A methionine on a strand of the target, Peptidase M15, lay at the heart of this site, offering a nonpolar surface between a neighboring helix and loops bearing arginine, proline and tyrosine. The starting design, a 90-residue minibinder, met it with two of its helices.

Target sequence: MDNDFLQRLDKARELAGVPFVINSGFRCAKHNKKIGGVPNSAHLRGLAADIAVPDNETRYKILYGLIKAGFRRIGIAKNFIHTDIDIVTKPYPRMWLYY

Starting binder sequence: MSKREELLESIAAIFRYFVGSDLARELVIEMLASFSEEEPDVDVEELVREYLRELRRGGPRTEGLSAREKARIEAIAEEAIAELRRRRAQ

Structure prediction before any mutation:
């Protein structure tokens, strides 16, 4: 995982005020393929995280923390939130739904 | 393709996702403000108004929304526009 990404992610967690349960970006290749289908995802470069979402209140807190920490690429799934800093090759700001 | 069009797609996704939640109002405002910060050359207020015009005419970014959901989006959007104006005035 990229150090600048991790530092910003920890700032987002602090601002959100809730634990971030992170799915491994390294192991996300199989999981990400099933959901997103892109072979060169930001997860493979350590520039992305999928944050587990147990309920709607936690979802709103995570989204708030991410935005206030400066994340500008955010994907919303039913039970996780994706964020990344892959802003060189991908559009930003961008928000999208996986469903 | 254009930054403007990509921001409009993001705005549509935000409103469609959060239409059912009063908790989303503050978050929608923060998301729109972040767009304005990142793209100062794009008039985010005008994009929100463009989405509202599509909402009223029944365009493709509004498919599947009920009349009640459309009314809720209009209310949230007008509040968001007012708040964005307040922030620009300060």
């Amino acid at each position: 995982m990229d150090n600048d990404f991790l530092q910003r992610l920890d700032k987002a967690r602090e601002l959100a005020g809730v634990p971030f349960v992170i799915n491994s970006g390294f192991r996300c290749a199989k999981h990400n393929k099933k959901i997103g289908g892109v072979p060169n995802s930001a997860h493979l470069r350590g520039l992305a995280a999928d944050i587990a979402v147990p309920d709607n209140e936690t979802r709103y807190k995570i989204l708030y923390g991410l935005i206030k920490a400066g994340f500008r690429r955010i994907g919303i799934a039913k039970n996780f939130i994706h964020t990344d800093i892959d802003i060189v090759t991908k559009p930003y700001p961008r928000m999208w739904l996986y469903y | 393709m254009s930054k403007r069009e990509e921001l409009l797609e993001s705005i549509a996704a935000i409103f469609r996702y959060f239409v059912g939640s009063d908790l989303a109002r503050e978050l929608v405002i923060e998301m729109l403000a972040s767009f304005s910060e990142e793209e100062p050359d794009v008039d985010v207020e005008e994009l929100v108004r463009e989405y509202l015009r599509e909402l009223r005419r029944g365009g493709p970014r509004t498919e599947g929304l009920s009349a009640r959901e459309k009314a809720r989006i209009e209310a949230i959007a007008e509040e968001a526009i007012a708040e964005l104006r307040r922030r620009r005035a300060q």

All structures and binding effects described here came from computation rather than experiment.

Binder I14, M31 and F35 initially surrounded that methionine, target M95. The binder's first helix followed target residues P91 to Y99, while its second lay against the target helix carrying Y60, L63, I67 and K68 and reached target R72. Every replacement below was in the binder.

In step 1, S10->Q + S34->D weakened predicted binding. Binder S10 had hydrogen-bonded to target R94 and the M95 backbone, and binder S34 had rested against target R72. The longer glutamine may have lacked room, but the variant could not be placed reliably, and neither replacement was isolated.

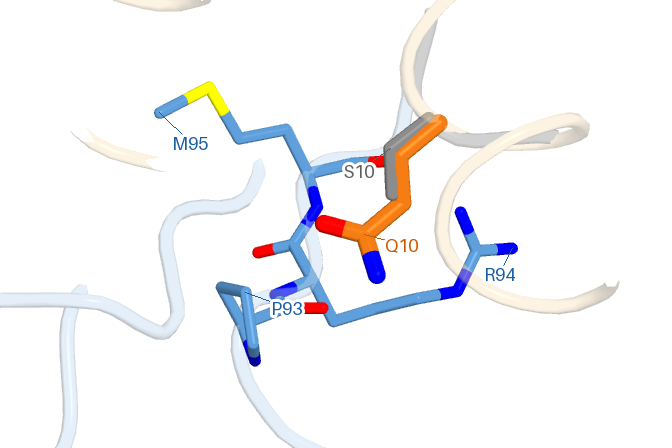
S10->Q overlaid on the earlier pose near target P93, R94 and M95, with the old side chain gray, the new one orange and target residues blue. The close-ups each come from a single predicted structure, whose polar contacts are dashed; some don't hold up in repeat predictions, and the text doesn't count them.

Step 2, K3->I + E6->I, gave weaker predicted binding. Binder K3 had donated a hydrogen bond to the backbone of target Y92, and binder E6 had leaned on target P91. Isoleucine's side chain cannot make that bond, a possible cost, although no dependable pose emerged.

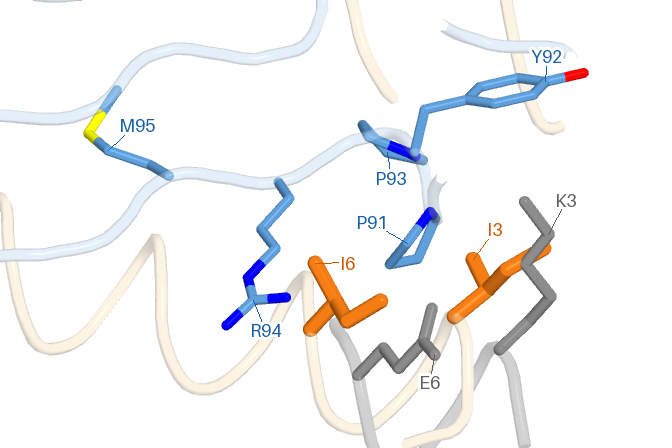
K3->I and E6->I beside target P91, Y92 and P93.

With E9->R + E38->D in step 3, predicted binding was weaker and the pose uncertain. Binder E9 had only grazed target R94, whereas binder E38 had formed a salt bridge with target R72 and lain against Y92 and P93. Aspartate kept the charge but perhaps not the reach, and the new arginine may have repelled target R94.

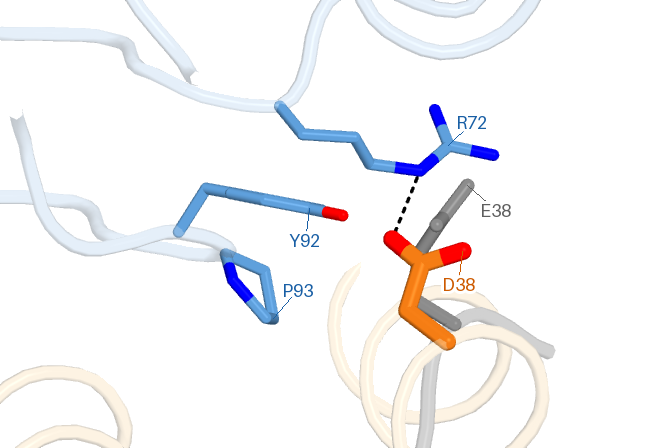
E38->D near target R72, Y92 and P93.

Step 4 combined K3->Y + Y17->F + E38->I, and predicted binding weakened. These replacements removed the groups that had bonded to target Y92, R59 and R72, respectively. Without a trustworthy pose, the loss could not be assigned to any one of them.

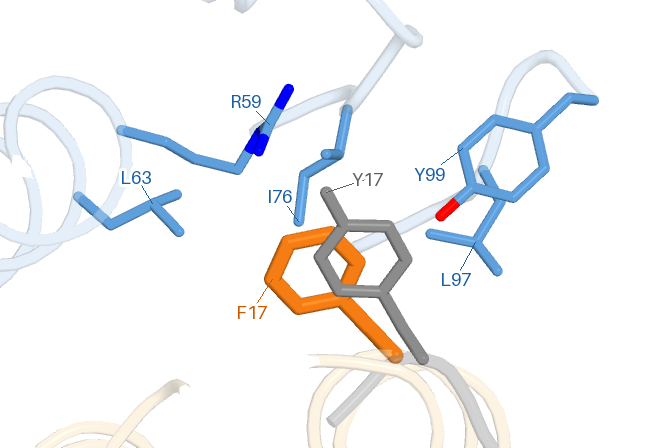
Y17->F among target R59, L63, I76, L97 and Y99.

I14->V, in step 5, made predicted binding much stronger and became the running best. Isoleucine had pressed on target M95, which valine only brushed, and binder Y17 traded contact with target Y99 for L63. Removing one carbon may have relieved crowding over the methionine and let the helix settle.

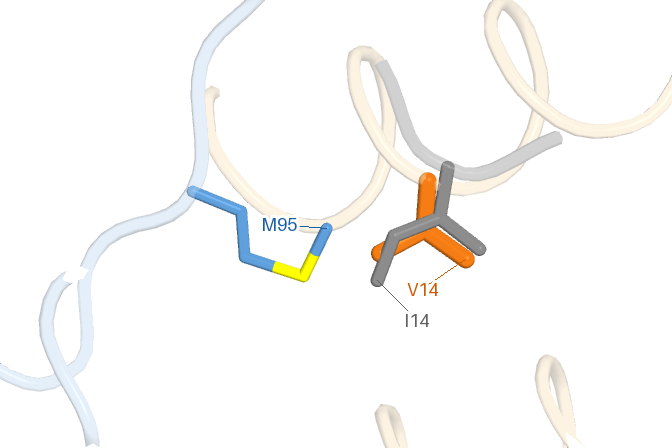
I14->V next to target M95.

Step 6 brought E26->I + M31->V + S34->Q and much weaker predicted binding, with no credible placement. Binder M31 had reached target L63 and M95, S34 had met target R72, and E26 had skimmed target Y60. A short valine at position 31 may have left a gap, though the other replacements could also have contributed.

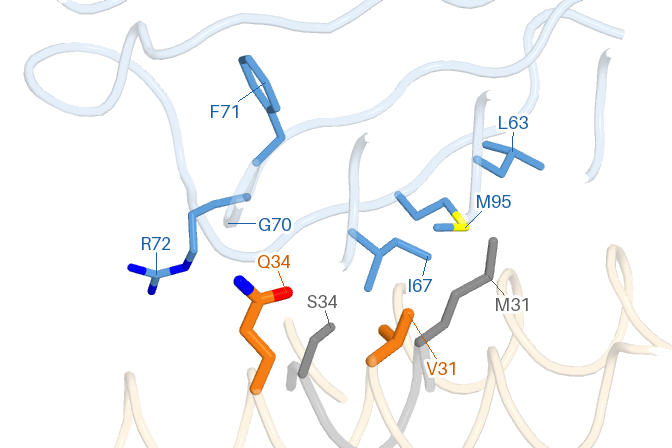
M31->V and S34->Q near target L63, I67, R72 and M95.

Predicted binding grew stronger with Y17->V + E37->D in step 7, and both were kept. Binder Y17 had lain against target R59, L63 and I76. In a shifted pose, valine touched target I76 and L97 and hydrogen-bonded through its backbone to Y60, while binder A13 reached target M95 and L97. D37 lost its predecessor's salt bridge to target R72. Less bulk plausibly let the helix approach the strand, but the two effects were not separated.

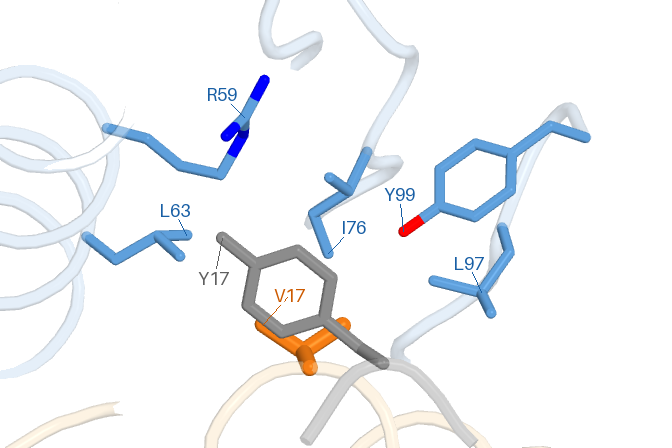
Y17->V among target R59, L63, I76, L97 and Y99.

In step 8, M31->Y alone left predicted binding weaker. Tyrosine retained methionine's contacts with target I67, R72 and M95 and added hydrogen bonds to the backbone of R72, R94 and M95. However, binder E6 lost its salt bridge to target R94, and binder L7 and S10 stopped packing there. The ring may have gained local bonds at the first helix's expense.

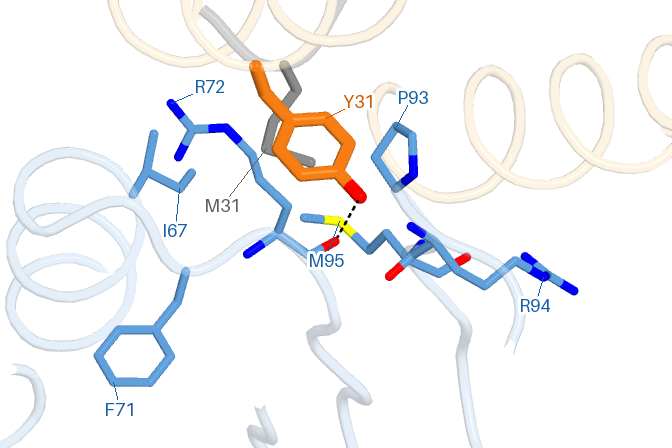
M31->Y near target I67, R72, R94 and M95.

Step 9, M31->Y + V42->I, also weakened predicted binding. Tyrosine made the same backbone bonds, and loop position 42 had no stable target contact with either side chain. Binder L23 left target Y64, and binder E39 lost a salt bridge to target R94, again suggesting a cost elsewhere.

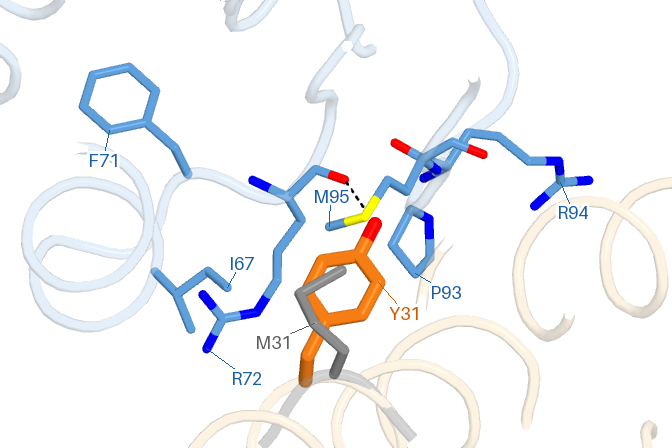
M31->Y beside target I67, R72, P93, R94 and M95.

For I76->V in step 10, predicted binding was stronger, giving a new running best. This position, in the binder's fourth helix, made no lasting target contact before or after. The pose nevertheless moved: binder K3, E6 and L7 engaged target Y92, P91 and P93, respectively, while some packing on R94 and M95 disappeared. Altered packing within the binder was one possibility, as no direct contact explained the gain.

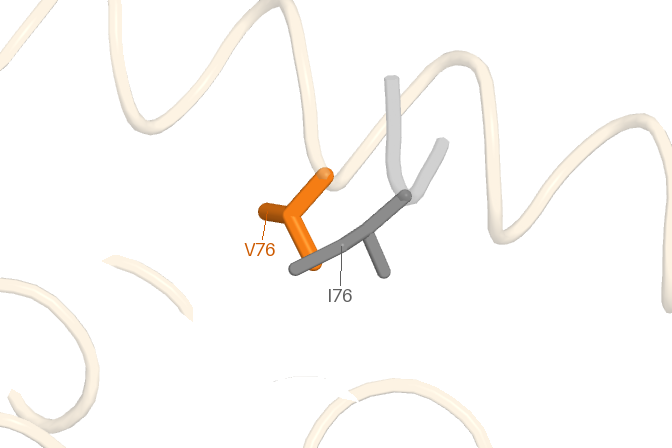
I76->V in the binder, with no target residue close enough to be drawn.

Step 11 introduced G20->K + R25->P + M31->Y, which strengthened predicted binding and were all carried forward. Binder K20 lightly touched target L97 and Y99, and P25 stayed clear of the target. Y31 kept methionine's packing on target I67 and M95, added R72, and hydrogen-bonded to the R72 and R94 backbone. As the pose shifted, binder S10 moved its backbone partner from target M95 to P93, and binder V14 closed on target M95. Because tyrosine had fared worse earlier, any benefit probably depended on its companions or on binder V76.

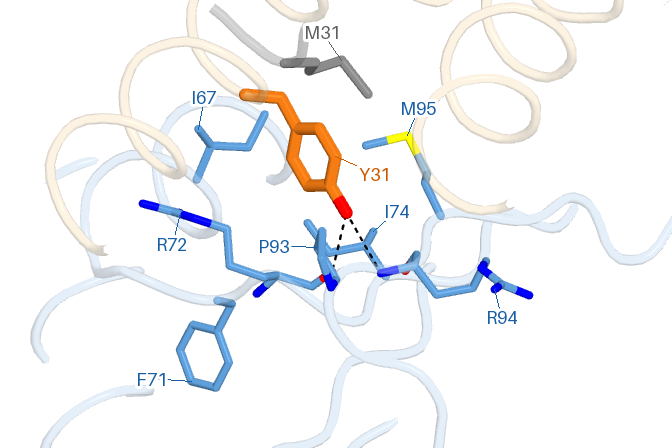
M31->Y among target I67, R72, I74, R94 and M95.

Weaker predicted binding followed S10->P + S21->A in step 12. Proline still touched target P93 but lacked serine's hydrogen bonds to the P93 backbone and R94, and it may have distorted the helix. Alanine sat more loosely on target L97 than serine had, and binder K3 lost its bond to target Y92.

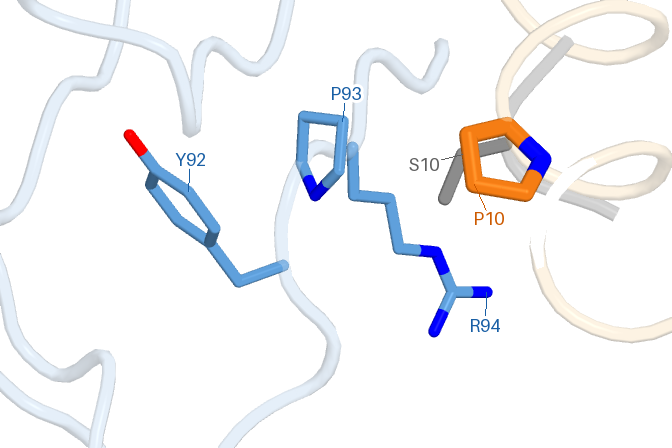
S10->P beside target Y92, P93 and R94.

In step 13, L7->V + A24->S left predicted binding about the same, and the running best stood. Binder position 7 remained marginal near target P93, and serine rested on target Y60 as alanine had, though binder E26 stopped packing on that ring. These conservative exchanges appeared to be tolerated.

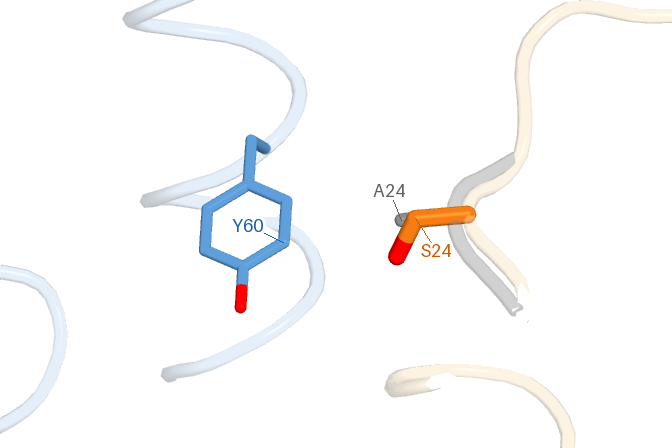
A24->S against target Y60.

E26->K + Y31->K, in step 14, made predicted binding much weaker and the pose unreliable. Binder E26 had hydrogen-bonded to target Y60, and Y31 had combined packing with backbone bonds. Lysine at position 31 probably put an unwelcome positive charge between nonpolar target side chains and R72, although the charge reversal at 26 may have mattered too.

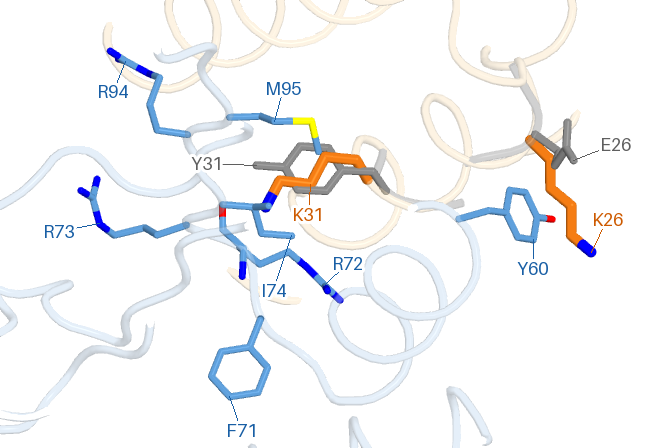
Y31->K and E26->K overlaid on the earlier pose near target Y60, R72, R94 and M95.

Predicted binding was essentially unchanged by L23->M + E30->L in step 15, and neither was retained. Methionine packed on target M95, which leucine had only grazed. Binder L30 gave up the salt bridge to target K68 but still touched I67 and K68 and added Y64. New nonpolar contact may have offset the lost charge pair.

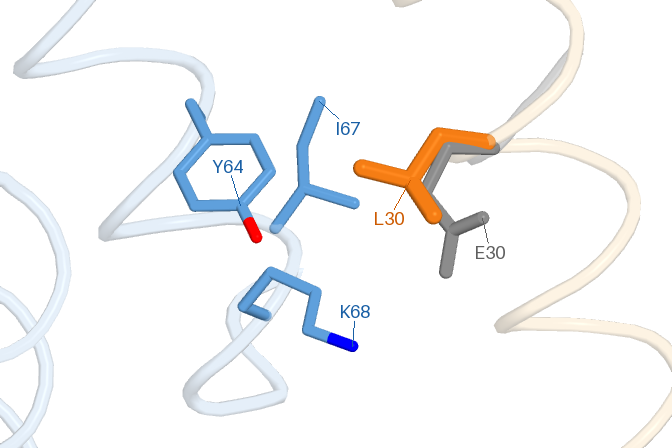
E30->L against target Y64, I67 and K68.

Step 16, K20->R, made no appreciable difference to predicted binding and was not adopted. Both positively charged side chains merely skirted target L97 and Y99, consistent with a peripheral position.

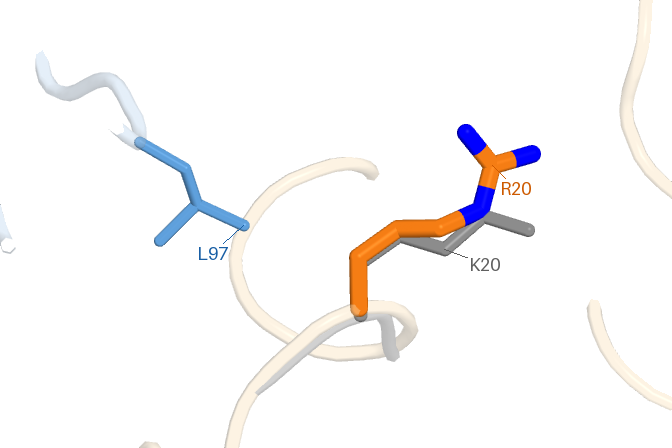
K20->R near target L97.

The best design overall came from step 11 and carried I14->V + Y17->V + G20->K + R25->P + M31->Y + E37->D + I76->V. Its interface was modelled with confidence, and its predicted binding was much stronger than at the start.

Final binder sequence: MSKREELLESIAAVFRVFVKSDLAPELVIEYLASFSDEEPDVDVEELVREYLRELRRGGPRTEGLSAREKARIEAVAEEAIAELRRRRAQ

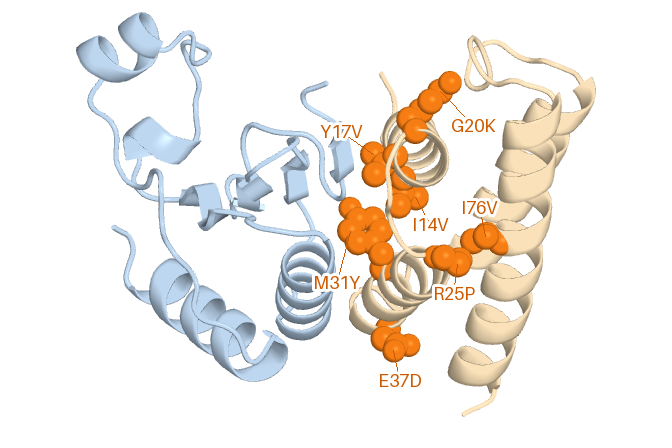
The final complex, with the target pale blue, the binder pale orange and side chains that differ from the start as orange spheres.

Overall, the predictions favored compact nonpolar side chains along target M95 to L97, with valine at binder positions 14 and 17; position 14 gave the clearest evidence. They favored a large residue at binder 31 against target I67, R72 and M95, with tyrosine preferred only in a suitable background. Binder L27 covered the nonpolar face of the target helix, and F35 lay against target R72, Y92 and P93, though neither was varied. The favored polar anchors were binder K3 for the target Y92 backbone, a small hydrogen-bonding S10 for target P93 and R94, E26 for target Y60, and S34 and a full-length acidic E38 for target R72. Binder positions 7, 20, 23, 24 and 30 appeared more permissive. The predictions argued against glutamine or proline at 10, valine or lysine at 31, and shortening or neutralizing E38, although each of these was tested only alongside other replacements.